Client: The target is 2-dehydro-3-deoxyphosphogluconate aldolase/4-hydroxy-2-oxoglutarate aldolase from Bacillota, and the site is a strand with neighbouring helices and loops.

The target sequence is: MKRVELLTKIEESGVIAVVRGASKEQGKRSCEALIQGGIKGIEVTFTLPNAAEVIRELVSENLDSSVVIGAGTVLDVTTARLAIMAGAEFIVSPTFDQATAEVCNLYQIPVLLQSFKSTIR

The starting minibinder, 94 residues long, is: PRVLRLHPRLPPRRGGLPRRIVLNLFDENRDDPNPVAEIELIFFGPEEPEDGEPAEPQEVDIEMTLPPGLTPPVTLVGDADDDGEDDELEVTLN

Predicted complex (target, then binder):
Amino acid sequence: MKRVELLTKIEESGVIAVVRGASKEQGKRSCEALIQGGIKGIEVTFTLPNAAEVIRELVSENLDSSVVIGAGTVLDVTTARLAIMAGAEFIVSPTFDQATAEVCNLYQIPVLLQSFKSTIR
Amino acid sequence: PRVLRLHPRLPPRRGGLPRRIVLNLFDENRDDPNPVAEIELIFFGPEEPEDGEPAEPQEVDIEMTLPPGLTPPVTLVGDADDDGEDDELEVTLN
């Protein structure tokens, strides 16, 4: 099942790098550098506009099946859907939101709470 | 491309909470107090046993590539254990 495969990839990464940047290009280049350096878990935060485009570009350009790219600071279902449509493989939310969880379940995308990341199951 | 190798020794943690390191990457060739990148590493490896074994630091090996256009010297600063203590991490370049 897709959700189980994604959860396994997240767990096997051992570390998630949360990337913030002042621009789309700076954020994307930082993610690329982390991936080239061997980081397998990448979380692009939605604190800046264009996060979805960064996710889309990273996912479409990634050739390493062990790399998992997700979205952070996802505060509502609209943002979660934008991230999923961009190709996000996991969603990180600071709080539980049932509508967000339901949309993630529909697309078999794991939703993680920020306090829950240490106990991924 | 130049590769940064980080070998942080993370102090023991309690309660199963993730260990976080915030890395602020500074280009020392610029007179600019702002970091060129902020990266938060979140570690969710095995929990430390509670059964009275001696607590010891978790050693972690991390490689990452410098963003294009960034050259040494580069400084990384992080708070490895949530107590507000910043550590300067040793950086190895190839």

Consultant: Every structure and outcome here comes from a structure prediction model, so real binding may differ.

Client: Round 1 changes Phe43 to Trp in the binder's third strand. What happens?

Consultant: The starting design has no reliable placement on the target, so Phe43 has no contacts to describe. The variant ranks lower. Its placement is also uncertain, leaving the drop unexplained.

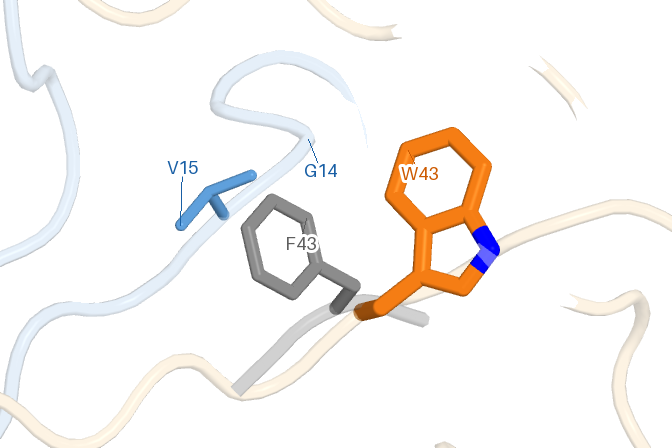
Phe43 to Trp near target Gly14 and Val15, with the old side chain gray, the new one orange and target residues blue. Here and below, any dashes link polar atoms that lie close in one sampled model; only those that persist from model to model count as bonds in the text.

Client: What about Glu38 to Pro with Met64 to Gln?

Consultant: These sit in the third and fourth strands, with no dependable contacts yet. The pair is predicted to be deleterious, and the start remains the running best. Placement stays unresolved, though proline's poor fit in strands may contribute.

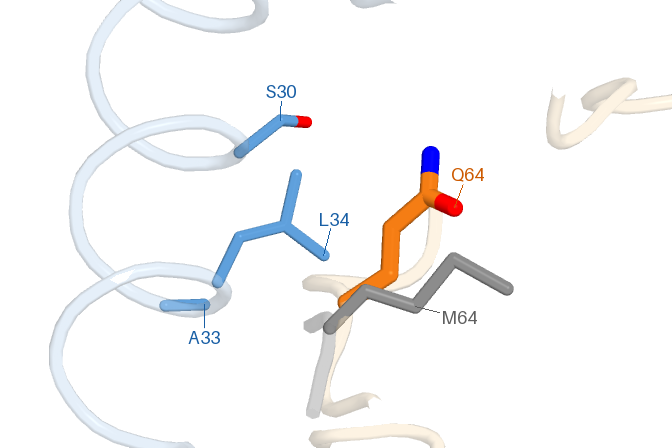
Met64 to Gln near target Ser30, Ala33 and Leu34, with the old binder laid onto the new pose.

Client: And Ala37 to Val?

Consultant: Ala37, in the third strand, likewise has no assignable partner. This change ranks far higher and becomes the running best. The binder now docks convincingly, with Val37 against target Gln26. Valine favors strands and offers more surface, so it may both steady the strand and help seat it.

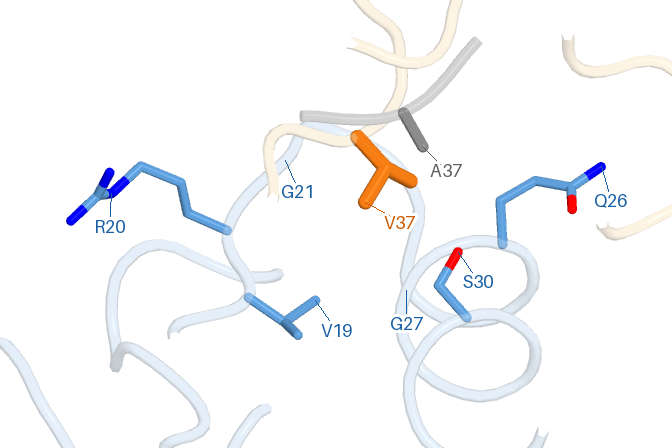
Ala37 to Val near target Val19, Gln26 and Ser30.

Client: How does Leu17 to Phe fare?

Consultant: Leu17, in a binder loop, rests against target Thr119. The change is predicted to be neutral and is not kept. Phenylalanine only grazes target Ser118, so the ring apparently adds little.

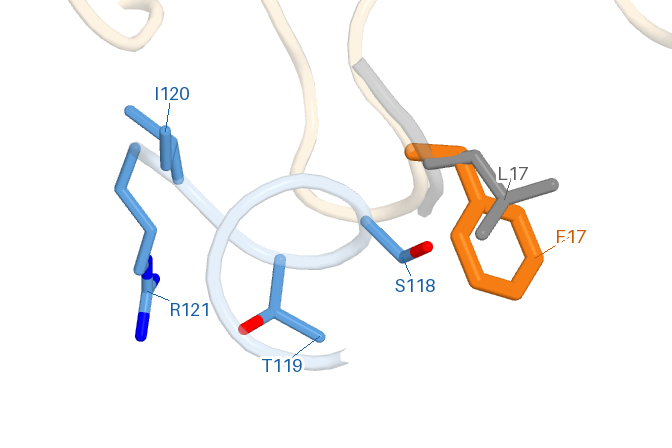
Leu17 to Phe beside target Ser118 and Thr119.

Client: Round 5 combines Ile39 to Glu and Leu41 to Ile.

Consultant: In the binder's third strand, Ile39 contacts target Leu34 and Leu41 contacts target Ala17. The variant ranks far lower. It loses its defined placement, plausibly because a charge is costly against this nonpolar patch, although neither change is tested alone.

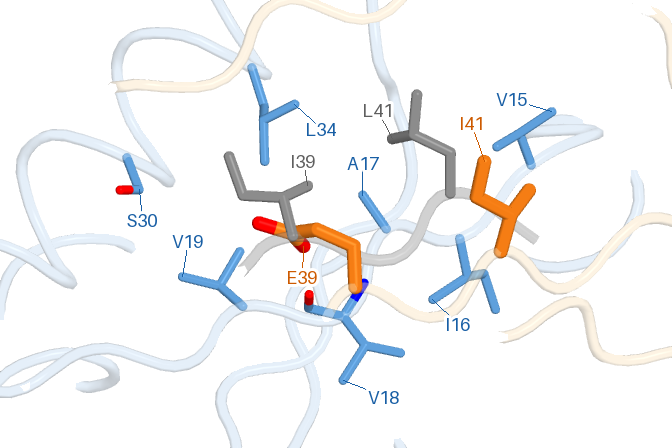
Ile39 to Glu and Leu41 to Ile near target Ala17, Val19 and Leu34.

Client: What comes of Gly15 to Arg with Pro73 to Glu?

Consultant: Neither binder residue, Gly15 in a loop or Pro73 in the fifth strand, touches the target consistently. The pair ranks far higher and joins Val37 in the running best. The new residues make no lasting contact either, and binder Pro67 loses its contact with target Ser30. The contacts do not explain the gain, and neither change can take sole credit.

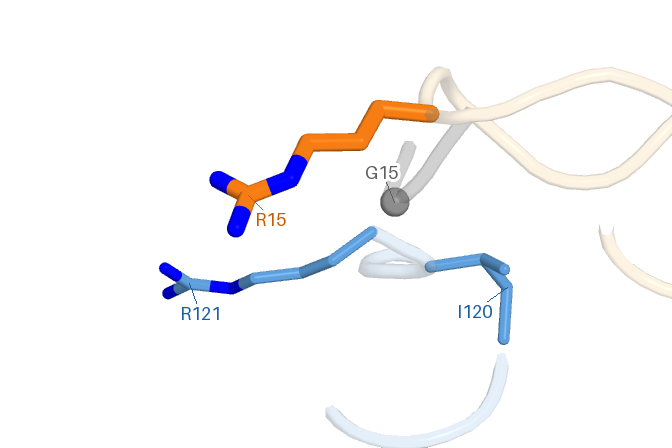
Gly15 to Arg, with target Ile120 and Arg121.

Client: Suppose we then change Arg15 to Met?

Consultant: Arg15 has no regular partner on the target. The ranking is about the same, so arginine stays. Methionine finds no partner either, suggesting that the positive charge is dispensable here.

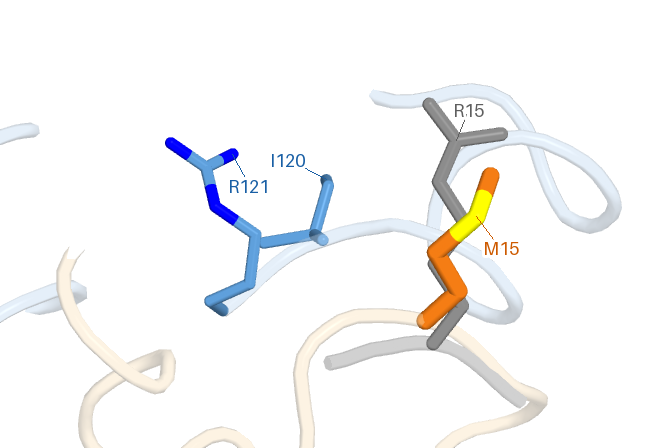
Arg15 to Met, with target Ile120 and Arg121.

Client: Round 8 pairs Glu40 to Val with Asp61 to Ile.

Consultant: Binder Glu40 shares a backbone hydrogen bond with target Val18, while Asp61, in the fourth strand, brushes target Gly37. Together the changes are predicted to be strongly deleterious. No reliable docking remains. Replacing two acidic side chains with greasy ones might disturb the sheet's polar and nonpolar pattern, but their effects cannot be separated.

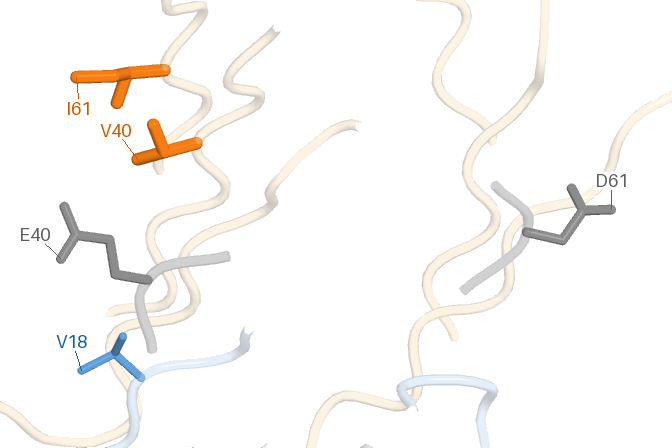
Glu40 to Val and Asp61 to Ile, laid onto the earlier pose, with target Val18.

Client: What about Val37 to Ala with Leu41 to Gln?

Consultant: Binder Val37 lies against target Gln26, and Leu41 against target Ala17. This design ranks far lower. Its placement becomes uncertain, as in the earlier designs with Ala37. Losing valine may be enough, though a polar residue at 41 could add to the cost.

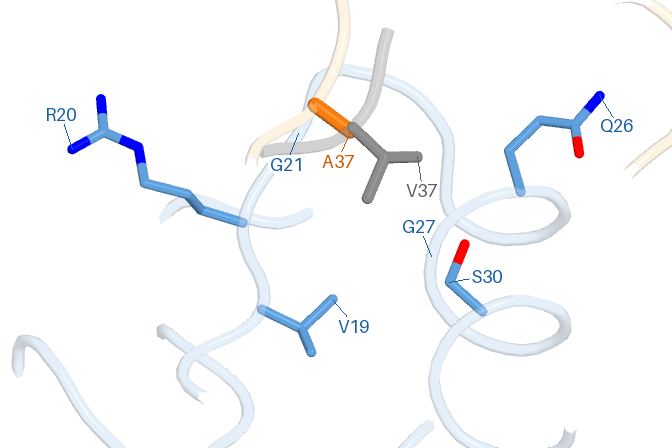
Val37 to Ala, laid onto the earlier pose, near target Val19, Gln26 and Ser30.

Client: And Ile39 to Val with Leu41 to Val?

Consultant: The originals meet target Leu34 and Ala17, respectively. The prediction is neutral, leaving the running best unchanged. Binder Val39 contacts target Val19 and Leu34, while Val41 only skims target Val15, Ile16, Ala17 and Ile39. Somewhat smaller side chains seem acceptable when both stay nonpolar.

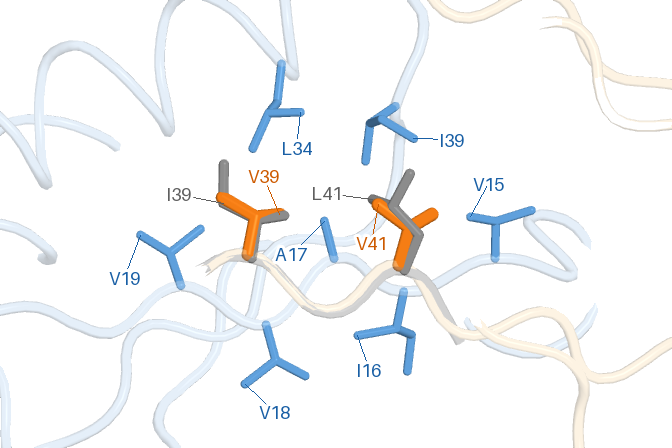
Ile39 to Val and Leu41 to Val near target Ala17, Val19 and Leu34.

Client: Round 11 changes Ile39 to Trp and Glu40 to Phe.

Consultant: Binder Ile39 touches target Leu34, and Glu40 pairs with the backbone of target Val18. The result ranks far lower. Trp39 meets target Val19, Ser30 and Leu34, hydrogen bonding to the serine. Phe40 keeps the backbone bond and lies against target Val18 and Arg20. However, binder Met64 loses target Ser30, so the added bulk may crowd the existing fit.

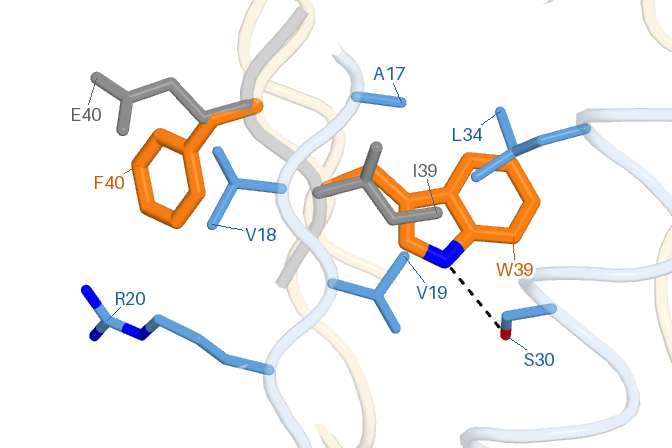
Ile39 to Trp and Glu40 to Phe near target Val18, Arg20, Ser30 and Leu34.

Client: What does Ile42 to Gln do?

Consultant: Binder Ile42 bonds backbone to backbone with target Ile16 and touches target Val18 and Lys117. The change is predicted to be neutral and is set aside. Glutamine retains the backbone bond and the Val18 contact while hydrogen bonding to Lys117, perhaps an even trade for the lost packing.

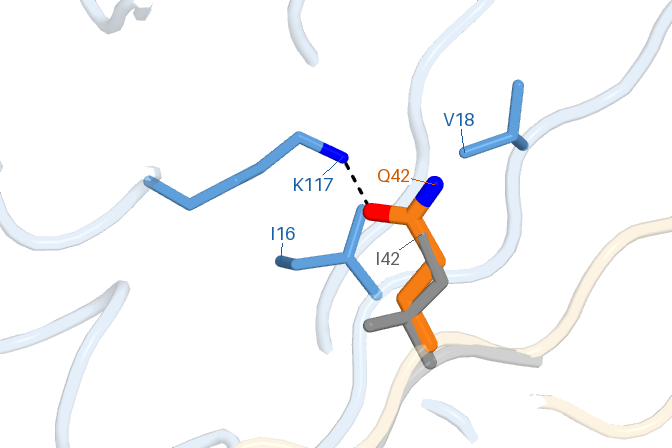
Ile42 to Gln near target Ile16, Val18 and Lys117.

Client: How about Phe44 to His with Ile62 to Leu?

Consultant: Phe44, in a binder loop, nestles among target Ile10, Glu11, Gly14, Val15 and Ile16, with a backbone bond to Gly14. Binder Ile62 touches the target's Ile39. The ranking holds about level, and neither change is kept. His44 retains the backbone bond and some packing, adding hydrogen bonds to target Ser13 and the backbones of Ile10 and Val15. Leu62 reaches target Leu34, Gly37 and Ile39, and binder Val60 gains target Val15. These additions may offset the smaller ring.

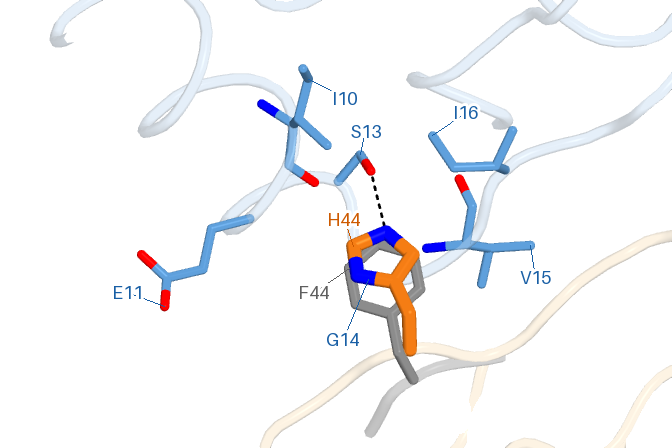
Phe44 to His among target Ile10, Ser13, Gly14 and Val15.

Client: Round 14 brings Glu40 to Ile and Ile42 to Glu.

Consultant: These pair with the backbones of target Val18 and Ile16, and Ile42 also contacts target Val18 and Lys117. The predicted effect is neutral, so the running best stands. Both backbone bonds survive, and Glu42 still touches Val18 while forming a salt bridge with Lys117. Backbone pairing probably matters more here than that charge pair.

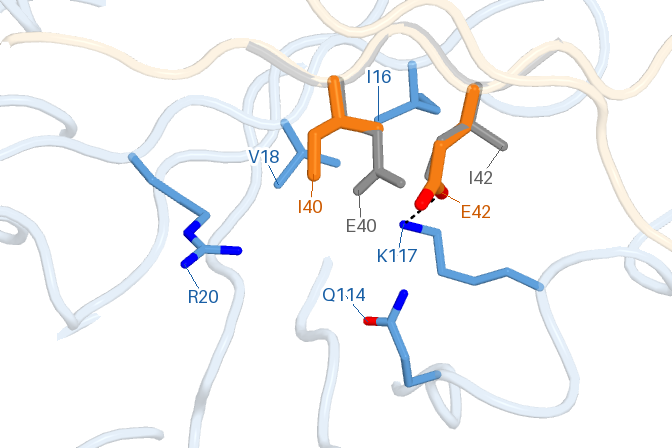
Glu40 to Ile and Ile42 to Glu near target Ile16, Val18, Arg20 and Lys117.

Client: And Pro18 to Ser?

Consultant: This binder loop proline leans on target Lys117. Serine ranks about the same and is not adopted. It touches target Ser118 instead, suggesting that the loop has some freedom.

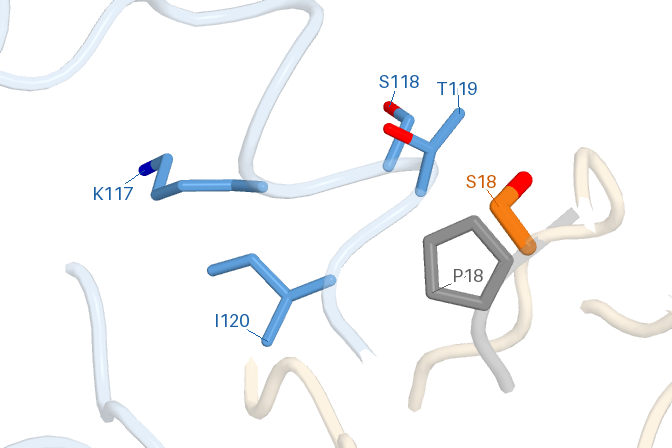
Pro18 to Ser beside target Lys117 and Ser118.

Client: What if Phe44 to His comes with Pro67 to Ala?

Consultant: Binder Phe44 covers the patch around target Gly14, and Pro67, in a loop, meets target Arg29. The pair is predicted to be neutral and is not carried forward. His44 again makes hydrogen bonds across that patch, and Ala67 still meets Arg29, while binder Val36 loses target Gln26. Neither original side chain appears essential.

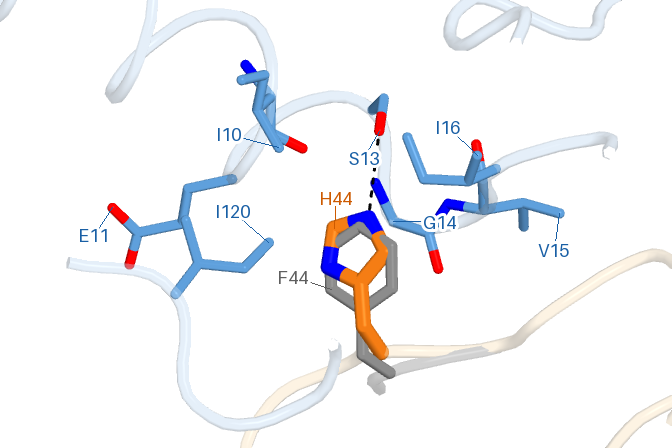
Phe44 to His near target Ile10, Glu11, Ser13, Gly14 and Val15.

Client: Round 17 changes Val36 to Ala and Phe43 to Leu.

Consultant: Binder Val36 has a backbone bond to target Ala22 and touches target Gln26, while Phe43 rests on target Val15. The ranking barely moves, and the running best stays. Ala36 keeps only the backbone bond, and Leu43 keeps Val15, which binder Leu41 now also reaches. Binder Glu63 loses its backbone bond to target Gly37. The gains and losses may balance.

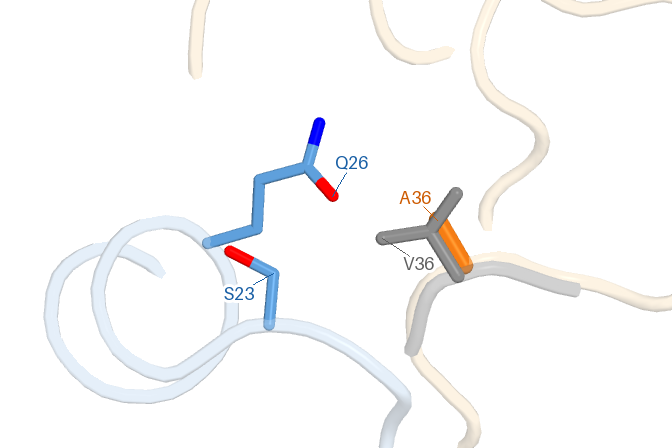
Val36 to Ala near target Ser23 and Gln26.

Client: What happens with Leu25 to Lys?

Consultant: Leu25, in the binder's second strand, makes only glancing contact with target Ser30. The change is predicted to be strongly deleterious. Lysine has no consistent target contact, and binder Met64 loses its contact with Ser30. Leucine probably supports the interface from within the binder, where a charge would fit poorly.

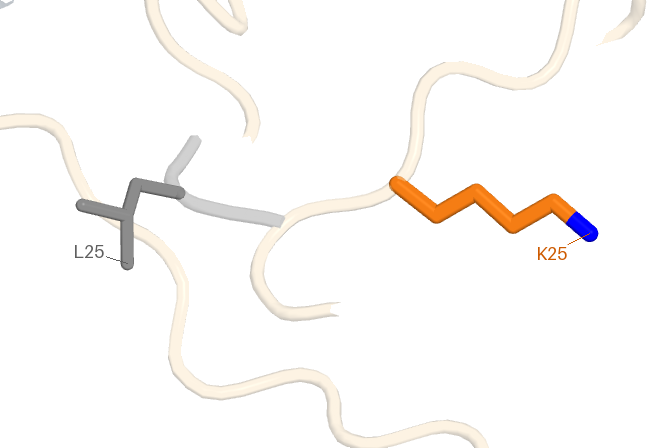
Leu25 to Lys, with the old binder laid onto the new pose and no target residue close enough to draw.

Client: And Leu25 to Lys together with Met64 to Ile?

Consultant: Binder Leu25 grazes target Ser30, while Met64 spans target Ser30, Ala33 and Leu34. This variant ranks far lower than the running best. Lys25 again lacks a steady partner, and Ile64 reaches only Leu34, although the binder's Ile39 gains Ser30. Lysine alone already brings a large drop, so isoleucine's share is unclear.

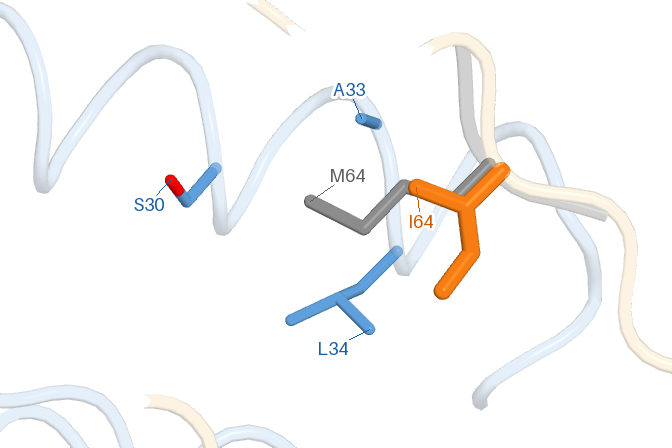
Met64 to Ile beside target Ser30, Ala33 and Leu34.

Client: Which design is best overall?

Consultant: The one from round 6, carrying Ala37 to Val, Gly15 to Arg and Pro73 to Glu. It ranks far higher than the start and has a confidently predicted interface.

Its sequence is: PRVLRLHPRLPPRRRGLPRRIVLNLFDENRDDPNPVVEIELIFFGPEEPEDGEPAEPQEVDIEMTLPPGLTPEVTLVGDADDDGEDDELEVTLN

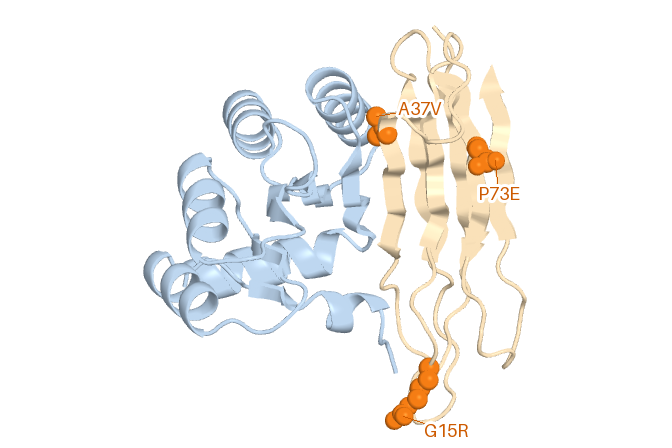
The whole final complex, with the target pale blue, the binder pale orange and side chains that differ from the start as orange spheres.

Client: So what does this target want from a binder?

Consultant: The predictions favor a strand that pairs with the target's own. Binder residues 36, 38, 40, 42 and 44 make backbone hydrogen bonds to target Ala22, Arg20, Val18, Ile16 and Gly14, respectively, and binder Glu38 adds a salt bridge to Arg20. Several of these positions allow variety: alanine at 36, isoleucine at 40, glutamine or glutamate at 42 and histidine at 44 all appear in neutral variants.

Between them, the predictions favor nonpolar side chains. Valine at 37, against target Gln26, is the one gain traced to a single change. Moderately sized aliphatic residues suit 39 and 41, facing target Leu34 and Ala17, and phenylalanine or leucine suits 43. Alongside, binder Met64 covers the target helix, apparently supported by Leu25. The changes at 15 and 73 are worth retaining despite their unexplained benefit, though methionine also serves at 15.

The predictions disfavor lysine at 25 and, in the starting design, tryptophan at 43. Less certainly, because the changes come in pairs, they disfavor charge or great bulk at 39, glutamine at 41, proline at 38, and making both 40 and 61 nonpolar.